# Mutations in a minibinder against McrB

The target is the 5-methylcytosine-specific restriction enzyme subunit McrB from Enterobacteriaceae.

Target sequence: MSKTESYCLEDALNDLFIPETTIETILKRLTIKKNIILQGPPGVGKTFVARRLAYLLTGEKAPQRVNMVQFHQSYSYEDFIQGYRPNGVGFRRKDGIFYNFCQQAKEQPEKKYIFIIDEINRANLSKVFGEVMMLMEHDKRGENWSVPLTYSENDEERFYVPENVYIIGLMNTADRSLAVVDYAYADDFLS

Starting binder: MKKVYLSDIPPSIQKFFRSFFQSSDPDSEVEVESDDDGVFLIDNEKAPFVVIDLDLIFELRKQ

Predicted complex (target, then binder):
Amino acid sequence: MSKTESYCLEDALNDLFIPETTIETILKRLTIKKNIILQGPPGVGKTFVARRLAYLLTGEKAPQRVNMVQFHQSYSYEDFIQGYRPNGVGFRRKDGIFYNFCQQAKEQPEKKYIFIIDEINRANLSKVFGEVMMLMEHDKRGENWSVPLTYSENDEERFYVPENVYIIGLMNTADRSLAVVDYAYADDFLS
Amino acid sequence: MKKVYLSDIPPSIQKFFRSFFQSSDPDSEVEVESDDDGVFLIDNEKAPFVVIDLDLIFELRKQ
């Protein structure tokens, strides 16, 4: 497949049934902050929304530049960033899924790459991201902020999160409808 | 854009933002964005993520 289908605001309006100004506000914040959480009850369509926001951000349906993982309580830095694994004769360092995603994004810096993390609140973010937690901040992207990782061989082997990587986390809540509706419509929440 | 106290937003979202704050911080403010139907976006500079509340959005879409 050498071609990609374009994806514009009109396409998103048809797919998502979300007001235009709301989509534009979300997209602006994703563009600036680079990291967003989509929060809502299970089954509300968070994954579908995340993929469509990713396509809208890139301007095209490019699934090869959108990756998705699901966190769980045992998800680790070694799964996500780097770790040593047995290989039959010894140990070999294996790059994690986010590390590899960042390397792919570096190959095409003019294109946007979106990493989706389902159930992001099921893991300890500080533990999974480790030293990368700082590097994902929107103003700490790029080579000037690069650092050695825990498993780097020396101080010259450095990692950074590319400017063209965006993160969408998905988070469930247990008490969604009454609390959200009350604070959204009731003056006493905002007054 | 409006500011409200962190203690005034839903507990699960409070917990998320508090994970990025130092324990000695006073009750912090968060920025909220609203449409005609309520608050859908919650942010704070100390957190690396902005939170989008899809429950309100999808509730309004379902008629």

All structures and outcomes here come from computer prediction, and none from laboratory measurement.

## Ile13 to Phe, Asp37 to Ser, Phe58 to Tyr

In the starting binder, the first parent, Ile13 touches target Gln39, Phe58 touches target Val44, and Asp37 has no steady partner. Predicted binding is much weaker. The design cannot be placed reliably on the target, so contacts offer no explanation.

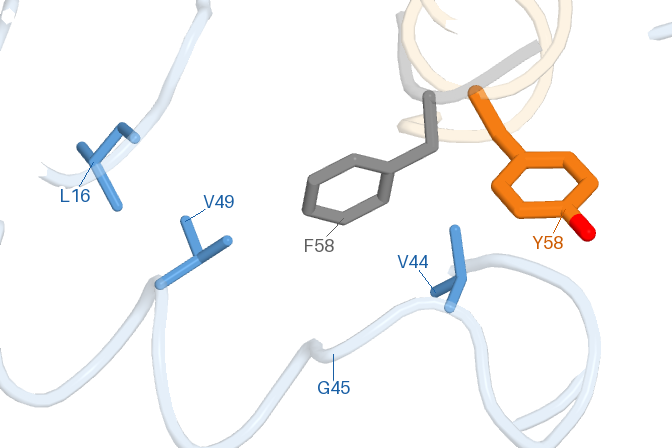
Phe58 to Tyr near target Val44 and Val49, with the old side chain gray, the new one orange and target residues blue. The close-ups each come from a single predicted structure, whose polar contacts are dashed; some don't hold up in repeat predictions, and the text doesn't count them.

## Phe49 to Gln, Ile52 to Thr, Glu59 to Gln

Binder loop residue Phe49 nestles among target Ile36, Ile37, Ile120, Met136 and Ile167. Binder Ile52 meets target Ile26 and Leu38, while Glu59 pairs with target Arg176. Computed binding goes down sharply, leaving no dependable pose. Polar replacements probably suit the two hydrophobic sites poorly.

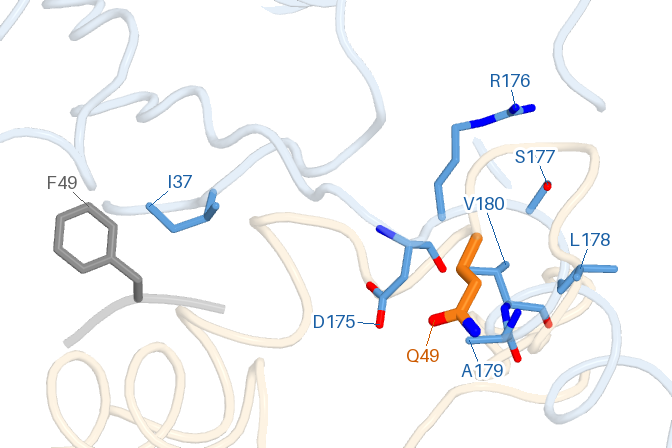
Phe49 to Gln, overlaid on the parent's pose, with target Ile37 and Asp175 through Val180.

## Val39 to Gln, Val50 to Ile, Leu54 to Tyr

Binder Val39 grazes target Tyr183, Val50 contacts target Lys33 and Ile36, and Leu54 lies against target Leu38, Lys46 and Val49. The mutations are predicted to destabilize the complex greatly. Tyr54 meets target Ile26 and Leu38, and the binder shifts, losing its salt bridges to target Arg176. The ring may be too bulky here.

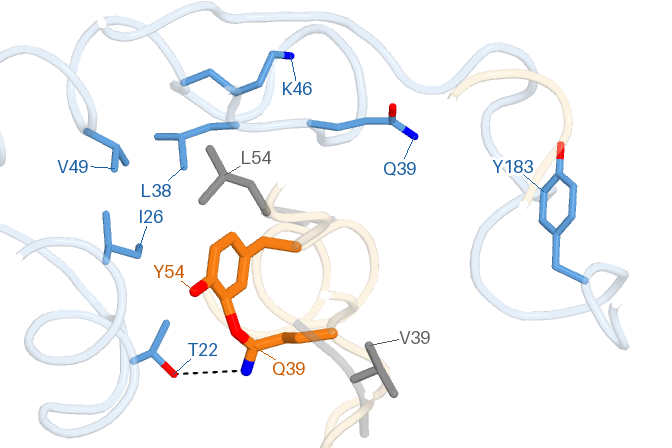
Leu54 to Tyr and Val39 to Gln, with target Thr22, Ile26, Leu38 and Lys46.

## Ile13 to Val, Phe40 to Tyr, Ile52 to Phe

Binder Ile13 rests on target Gln39, Phe40 on target Thr22 and Thr25, and Ile52 on target Ile26 and Leu38. This combination is predicted to be very harmful. Phe52 reaches more target residues, but the binder moves, Tyr40 disengages and Val13 hardly makes contact. The larger Phe52 may act as a wedge.

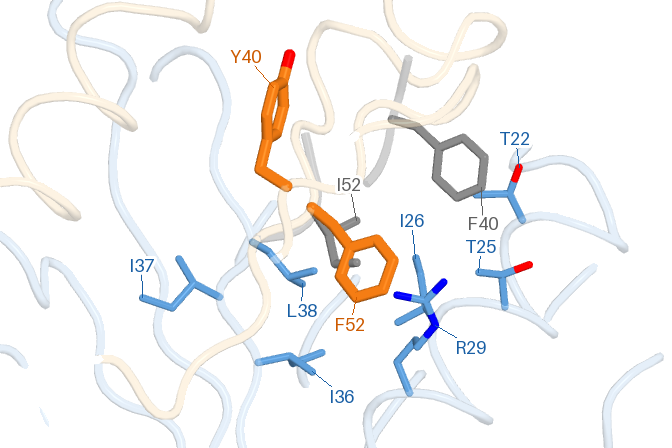
Ile52 to Phe and Phe40 to Tyr, with target Thr22, Thr25, Ile26 and Leu38.

## Phe40 to Tyr, Phe49 to Leu, Asp55 to Asn

Binder Phe40 covers target Thr22 and Thr25, Phe49 fills its hydrophobic pocket, and Asp55 pairs with target Arg176. Predicted binding is far weaker, with no trustworthy pose. An underfilled pocket and a lost charge could both contribute.

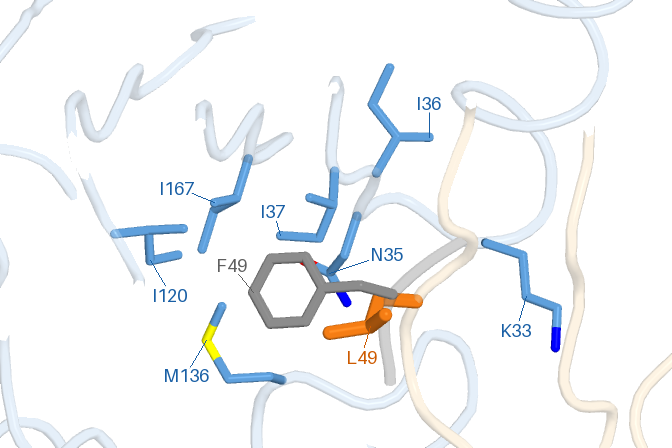
Phe49 to Leu among target Ile37, Ile120, Met136 and Ile167.

## Phe49 to Tyr, Val50 to Ile, Leu54 to Asn

Binder Phe49 occupies the pocket, while Val50 and Leu54 hydrogen-bond through their backbones to the target's Asn35–Gln39 strand. Computed binding drops steeply. The placement is uncertain, but added polarity at binder positions 49 and 54 plausibly disrupts packing.

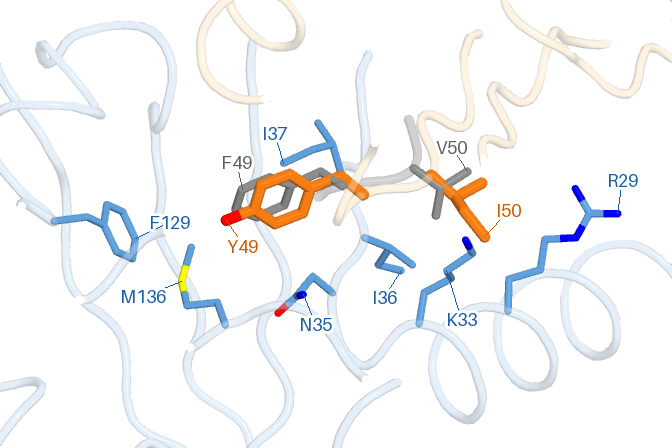
Phe49 to Tyr and Val50 to Ile, with target Lys33, Ile37 and Met136.

## Asp37 to Tyr, Asp43 to Gln, Leu60 to Trp

Binder Asp43, on the third strand, forms salt bridges with target Arg29 and Lys33; binder Asp37 is free, and Leu60 brushes target Tyr185. Predicted binding is weaker. Gln43 only skims target Lys33, the pose changes, and neither new ring finds a partner. Losing the negative charge is the likeliest cause.

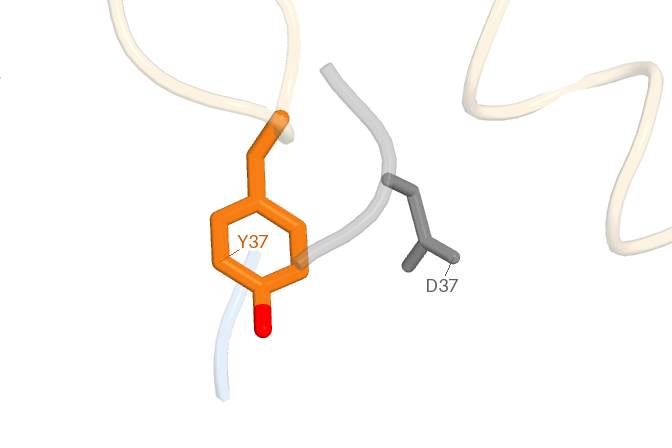
Asp37 to Tyr, with the parent overlaid on the new pose and no target residue near enough to draw.

## Glu45 to Tyr, Pro48 to Gln, Phe49 to Tyr

In the binder's loop, Glu45 grazes target Lys33, Pro48 contacts target Asn35 and Met136, and Phe49 sits in the pocket. The changes are predicted to be severely harmful, and no reliable arrangement emerges. Removing proline may loosen the loop, while tyrosine's hydroxyl may resist burial.

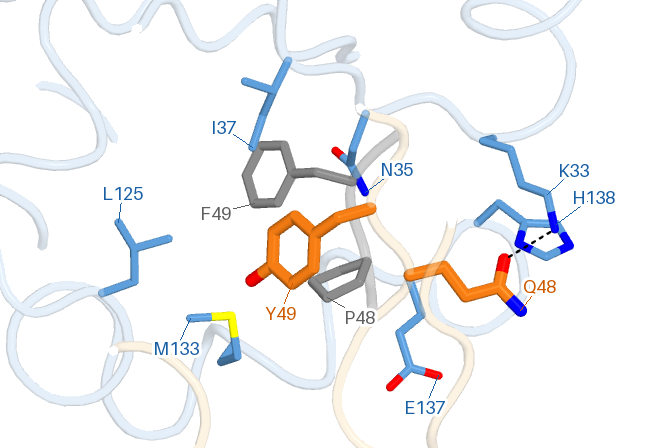
Phe49 to Tyr and Pro48 to Gln, with target Asn35, Ile37 and Met133.

## Ser19 to Gln, Phe58 to Glu, Glu59 to Arg

Binder Ser19, in the first helix, has no steady partner. In the second helix, Phe58 touches target Val44 and Glu59 pairs with target Arg176. Predicted binding is stronger, and this design becomes the parent. Gln19 reaches target Leu125, Glu58 still touches target Val44, and Ser12 gains a hydrogen bond to target Gln39. These gains may outweigh the salt bridge that Arg59 gives up.

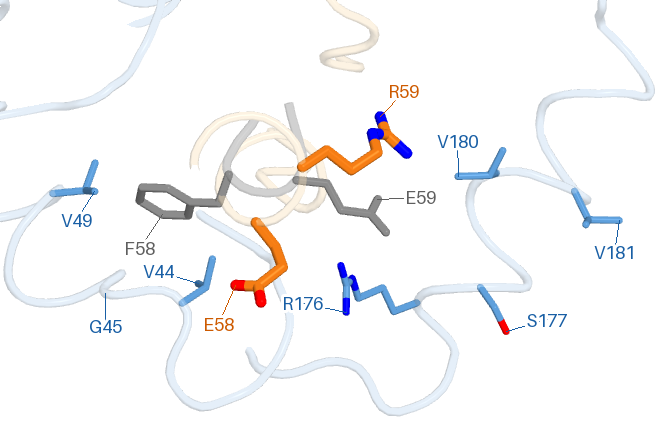
Phe58 to Glu and Glu59 to Arg, with target Val44, Arg176 and Val180.

## Phe40 to Met, Phe49 to Tyr, Asp53 to Asn

In this parent, Phe40 contacts target Tyr183 and Leu190, Phe49 holds the pocket, and Asp53 skims target Gln39 and Tyr183. Computed binding falls a long way. Asn53 hydrogen-bonds to target Gln39, but Met40 disengages and Tyr49 loses target Ile120, Met136 and Ile167, suggesting that the pocket disfavors a hydroxyl.

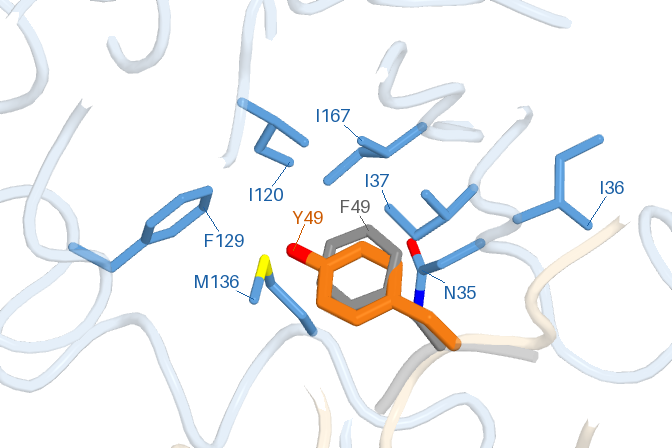
Phe49 to Tyr, with target Ile37, Ile120, Met136 and Ile167.

## Ile42 to Leu, Asp53 to Asn, Arg61 to Asn

Binder Ile42 leans on target Tyr183, Asp53 makes only glancing contacts, and Arg61 hydrogen-bonds to the backbone of target Val44. Predicted binding is much weaker. Asn53 again bonds to target Gln39, but Leu42 loses contact and Asn61 lacks the backbone bond, perhaps because it is too short.

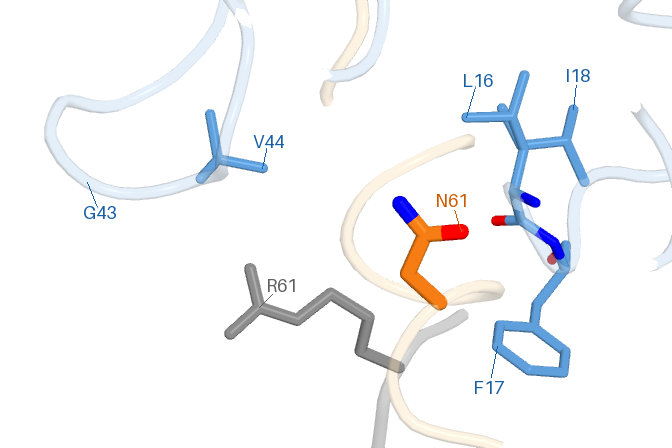
Arg61 to Asn, with target Leu16, Phe17 and Val44.

## Ser12 to Thr, Phe49 to Leu, Leu60 to Met

Binder Ser12 hydrogen-bonds to target Gln39, Phe49 fills the pocket, and Leu60 has no lasting contact. The mutations are predicted to destabilize the complex severely. No convincing pose results; leucine may be a poor substitute for the broad, flat ring.

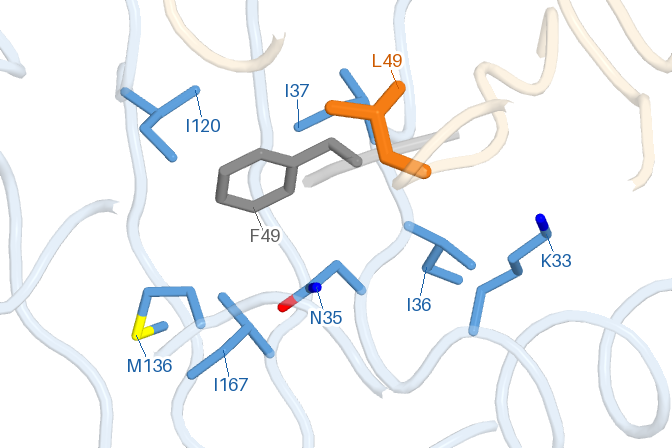
Phe49 to Leu, with target Ile36, Ile120 and Met136.

## Phe20 to Gln, Gln22 to Lys, Leu56 to Pro

Binder Phe20, in the first helix, touches target Met133, while Gln22 and Leu56 lack steady partners. Computed binding goes up, making this design the parent. In a shifted pose, Gln20 hydrogen-bonds to the backbone of target Ala123 and Leu125, and binder Phe21 takes over target Met133. An amide probably suits this loop backbone, although Lys22 and Pro56, both without steady contacts, could act indirectly.

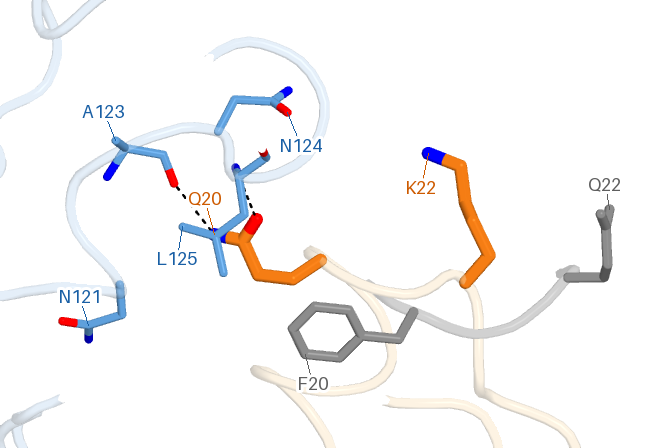
Phe20 to Gln and Gln22 to Lys, with the earlier binder overlaid on the new pose, near target Ala123 and Leu125.

## Val4 to Ile, Ser34 to Val, Leu41 to Thr

Of these binder strand residues, only Leu41 has a steady partner, target Arg29. The set is predicted to be harmful. Thr41 just brushes target Thr25 and Arg29, while Ile4 and Val34 stay uninvolved. Threonine is probably too small to cover the arginine's hydrocarbon stem.

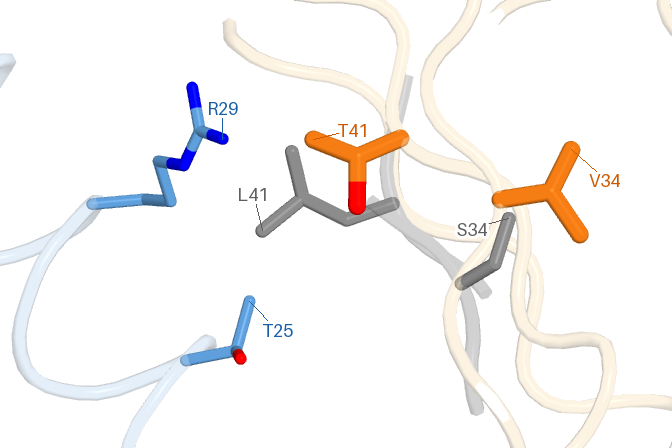
Leu41 to Thr and Ser34 to Val, with target Thr25 and Arg29.

## Glu33 to Gln, Val51 to Ile, Ile52 to Thr

Binder Glu33 pairs with target Arg29, Val51 grazes target Ile37, and Ile52 fits against target Ile26, Ile36 and Leu38. Predicted binding is far weaker. Ile51 settles on target Ile37, but Gln33 disengages and Thr52 loses target Ile36. The missing salt bridge and reduced hydrophobic packing may both matter.

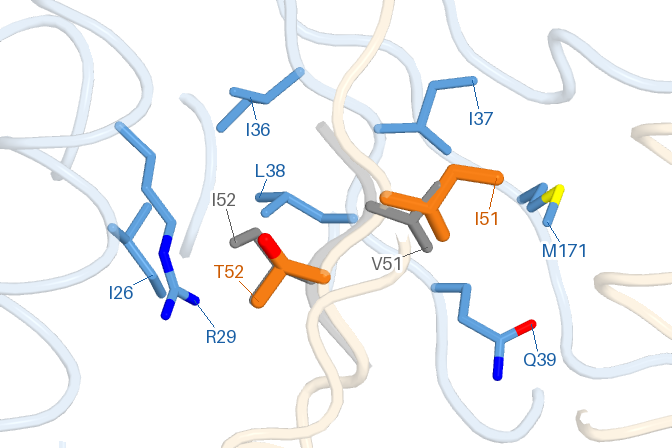
Ile52 to Thr and Val51 to Ile, with target Ile26, Ile36, Ile37 and Leu38.

## Phe16 to Leu, Phe21 to Arg, Pro48 to Glu

Binder Phe16 contacts target Ile37, Asn121, Leu125 and Met171; binder Phe21 covers target Leu125 and Met133, and Pro48 meets target Met136. Computed binding goes down markedly. Leu16 scarcely reaches its neighbors, Arg21 finds no partner, and Glu48 lies near target Glu137. Lost aromatic packing and charge repulsion are plausible causes.

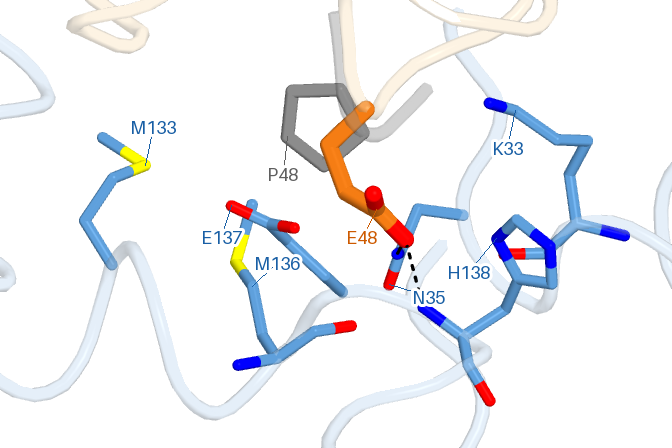
Pro48 to Glu, with target Asn35, Met136 and Glu137.

## Val50 to Ala, Ile52 to Gly, Glu58 to Asn

Binder Val50 touches target Lys33, Ile52 meets target Ile26, Ile36 and Leu38, and Glu58 rests on target Val44. The mutations are predicted to destabilize the complex greatly. Ala50 and Gly52 keep their backbone hydrogen bonds, but all three positions lose their packing, suggesting that strand pairing alone is insufficient.

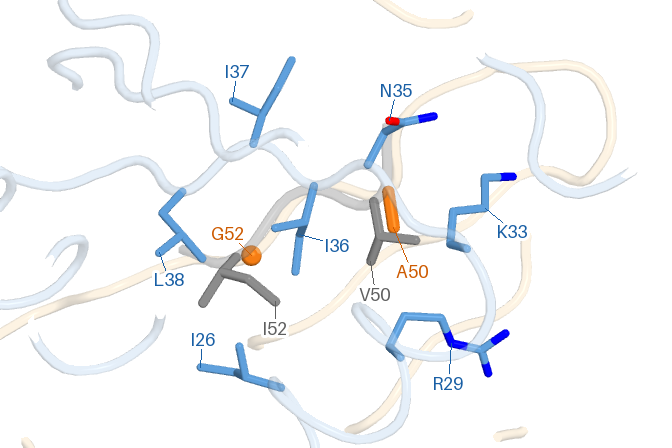
Ile52 to Gly and Val50 to Ala, with target Ile26, Lys33, Ile36 and Leu38.

## The final design and what the predictions favor

The best design carries Ser19 to Gln, Phe20 to Gln, Gln22 to Lys, Leu56 to Pro, Phe58 to Glu and Glu59 to Arg. Its predicted binding is much stronger than the starting binder's.

Final sequence: MKKVYLSDIPPSIQKFFRQQFKSSDPDSEVEVESDDDGVFLIDNEKAPFVVIDLDPIERLRKQ

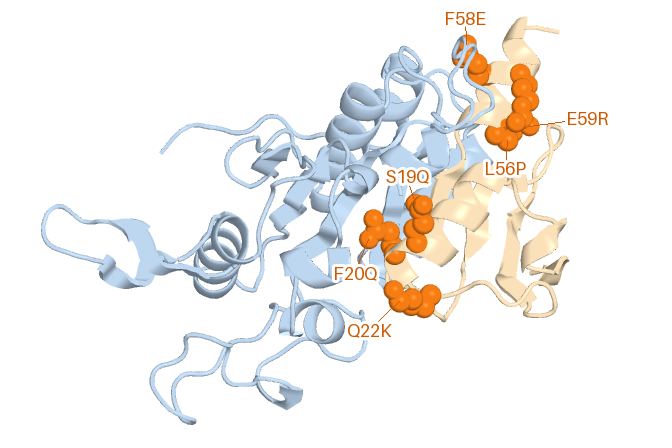
The final complex, with the target pale blue, the binder pale orange and side chains that differ from the start as orange spheres.

Because mutations always come in groups, individual preferences remain inferences. The predictions favor a binder whose backbone at positions 50, 52 and 54 pairs with the target's Asn35–Gln39 strand, with Phe49 in the hydrophobic pocket and aliphatic Val50, Ile52 and Leu54 alongside. Acidic Glu33 and Asp43, with nonpolar Leu41, complement the target helix bearing Arg29 and Lys33. On the binder's first helix, aromatic Phe16 and Phe21 cover hydrophobic surface, while Gln20 bonds to target loop backbone.

The predictions disfavor Gln, Leu or Tyr at binder position 49, and tiny, polar or aromatic replacements for Ile52. They also argue against neutralizing binder Glu33 or Asp43, or placing an acid beside target Glu137.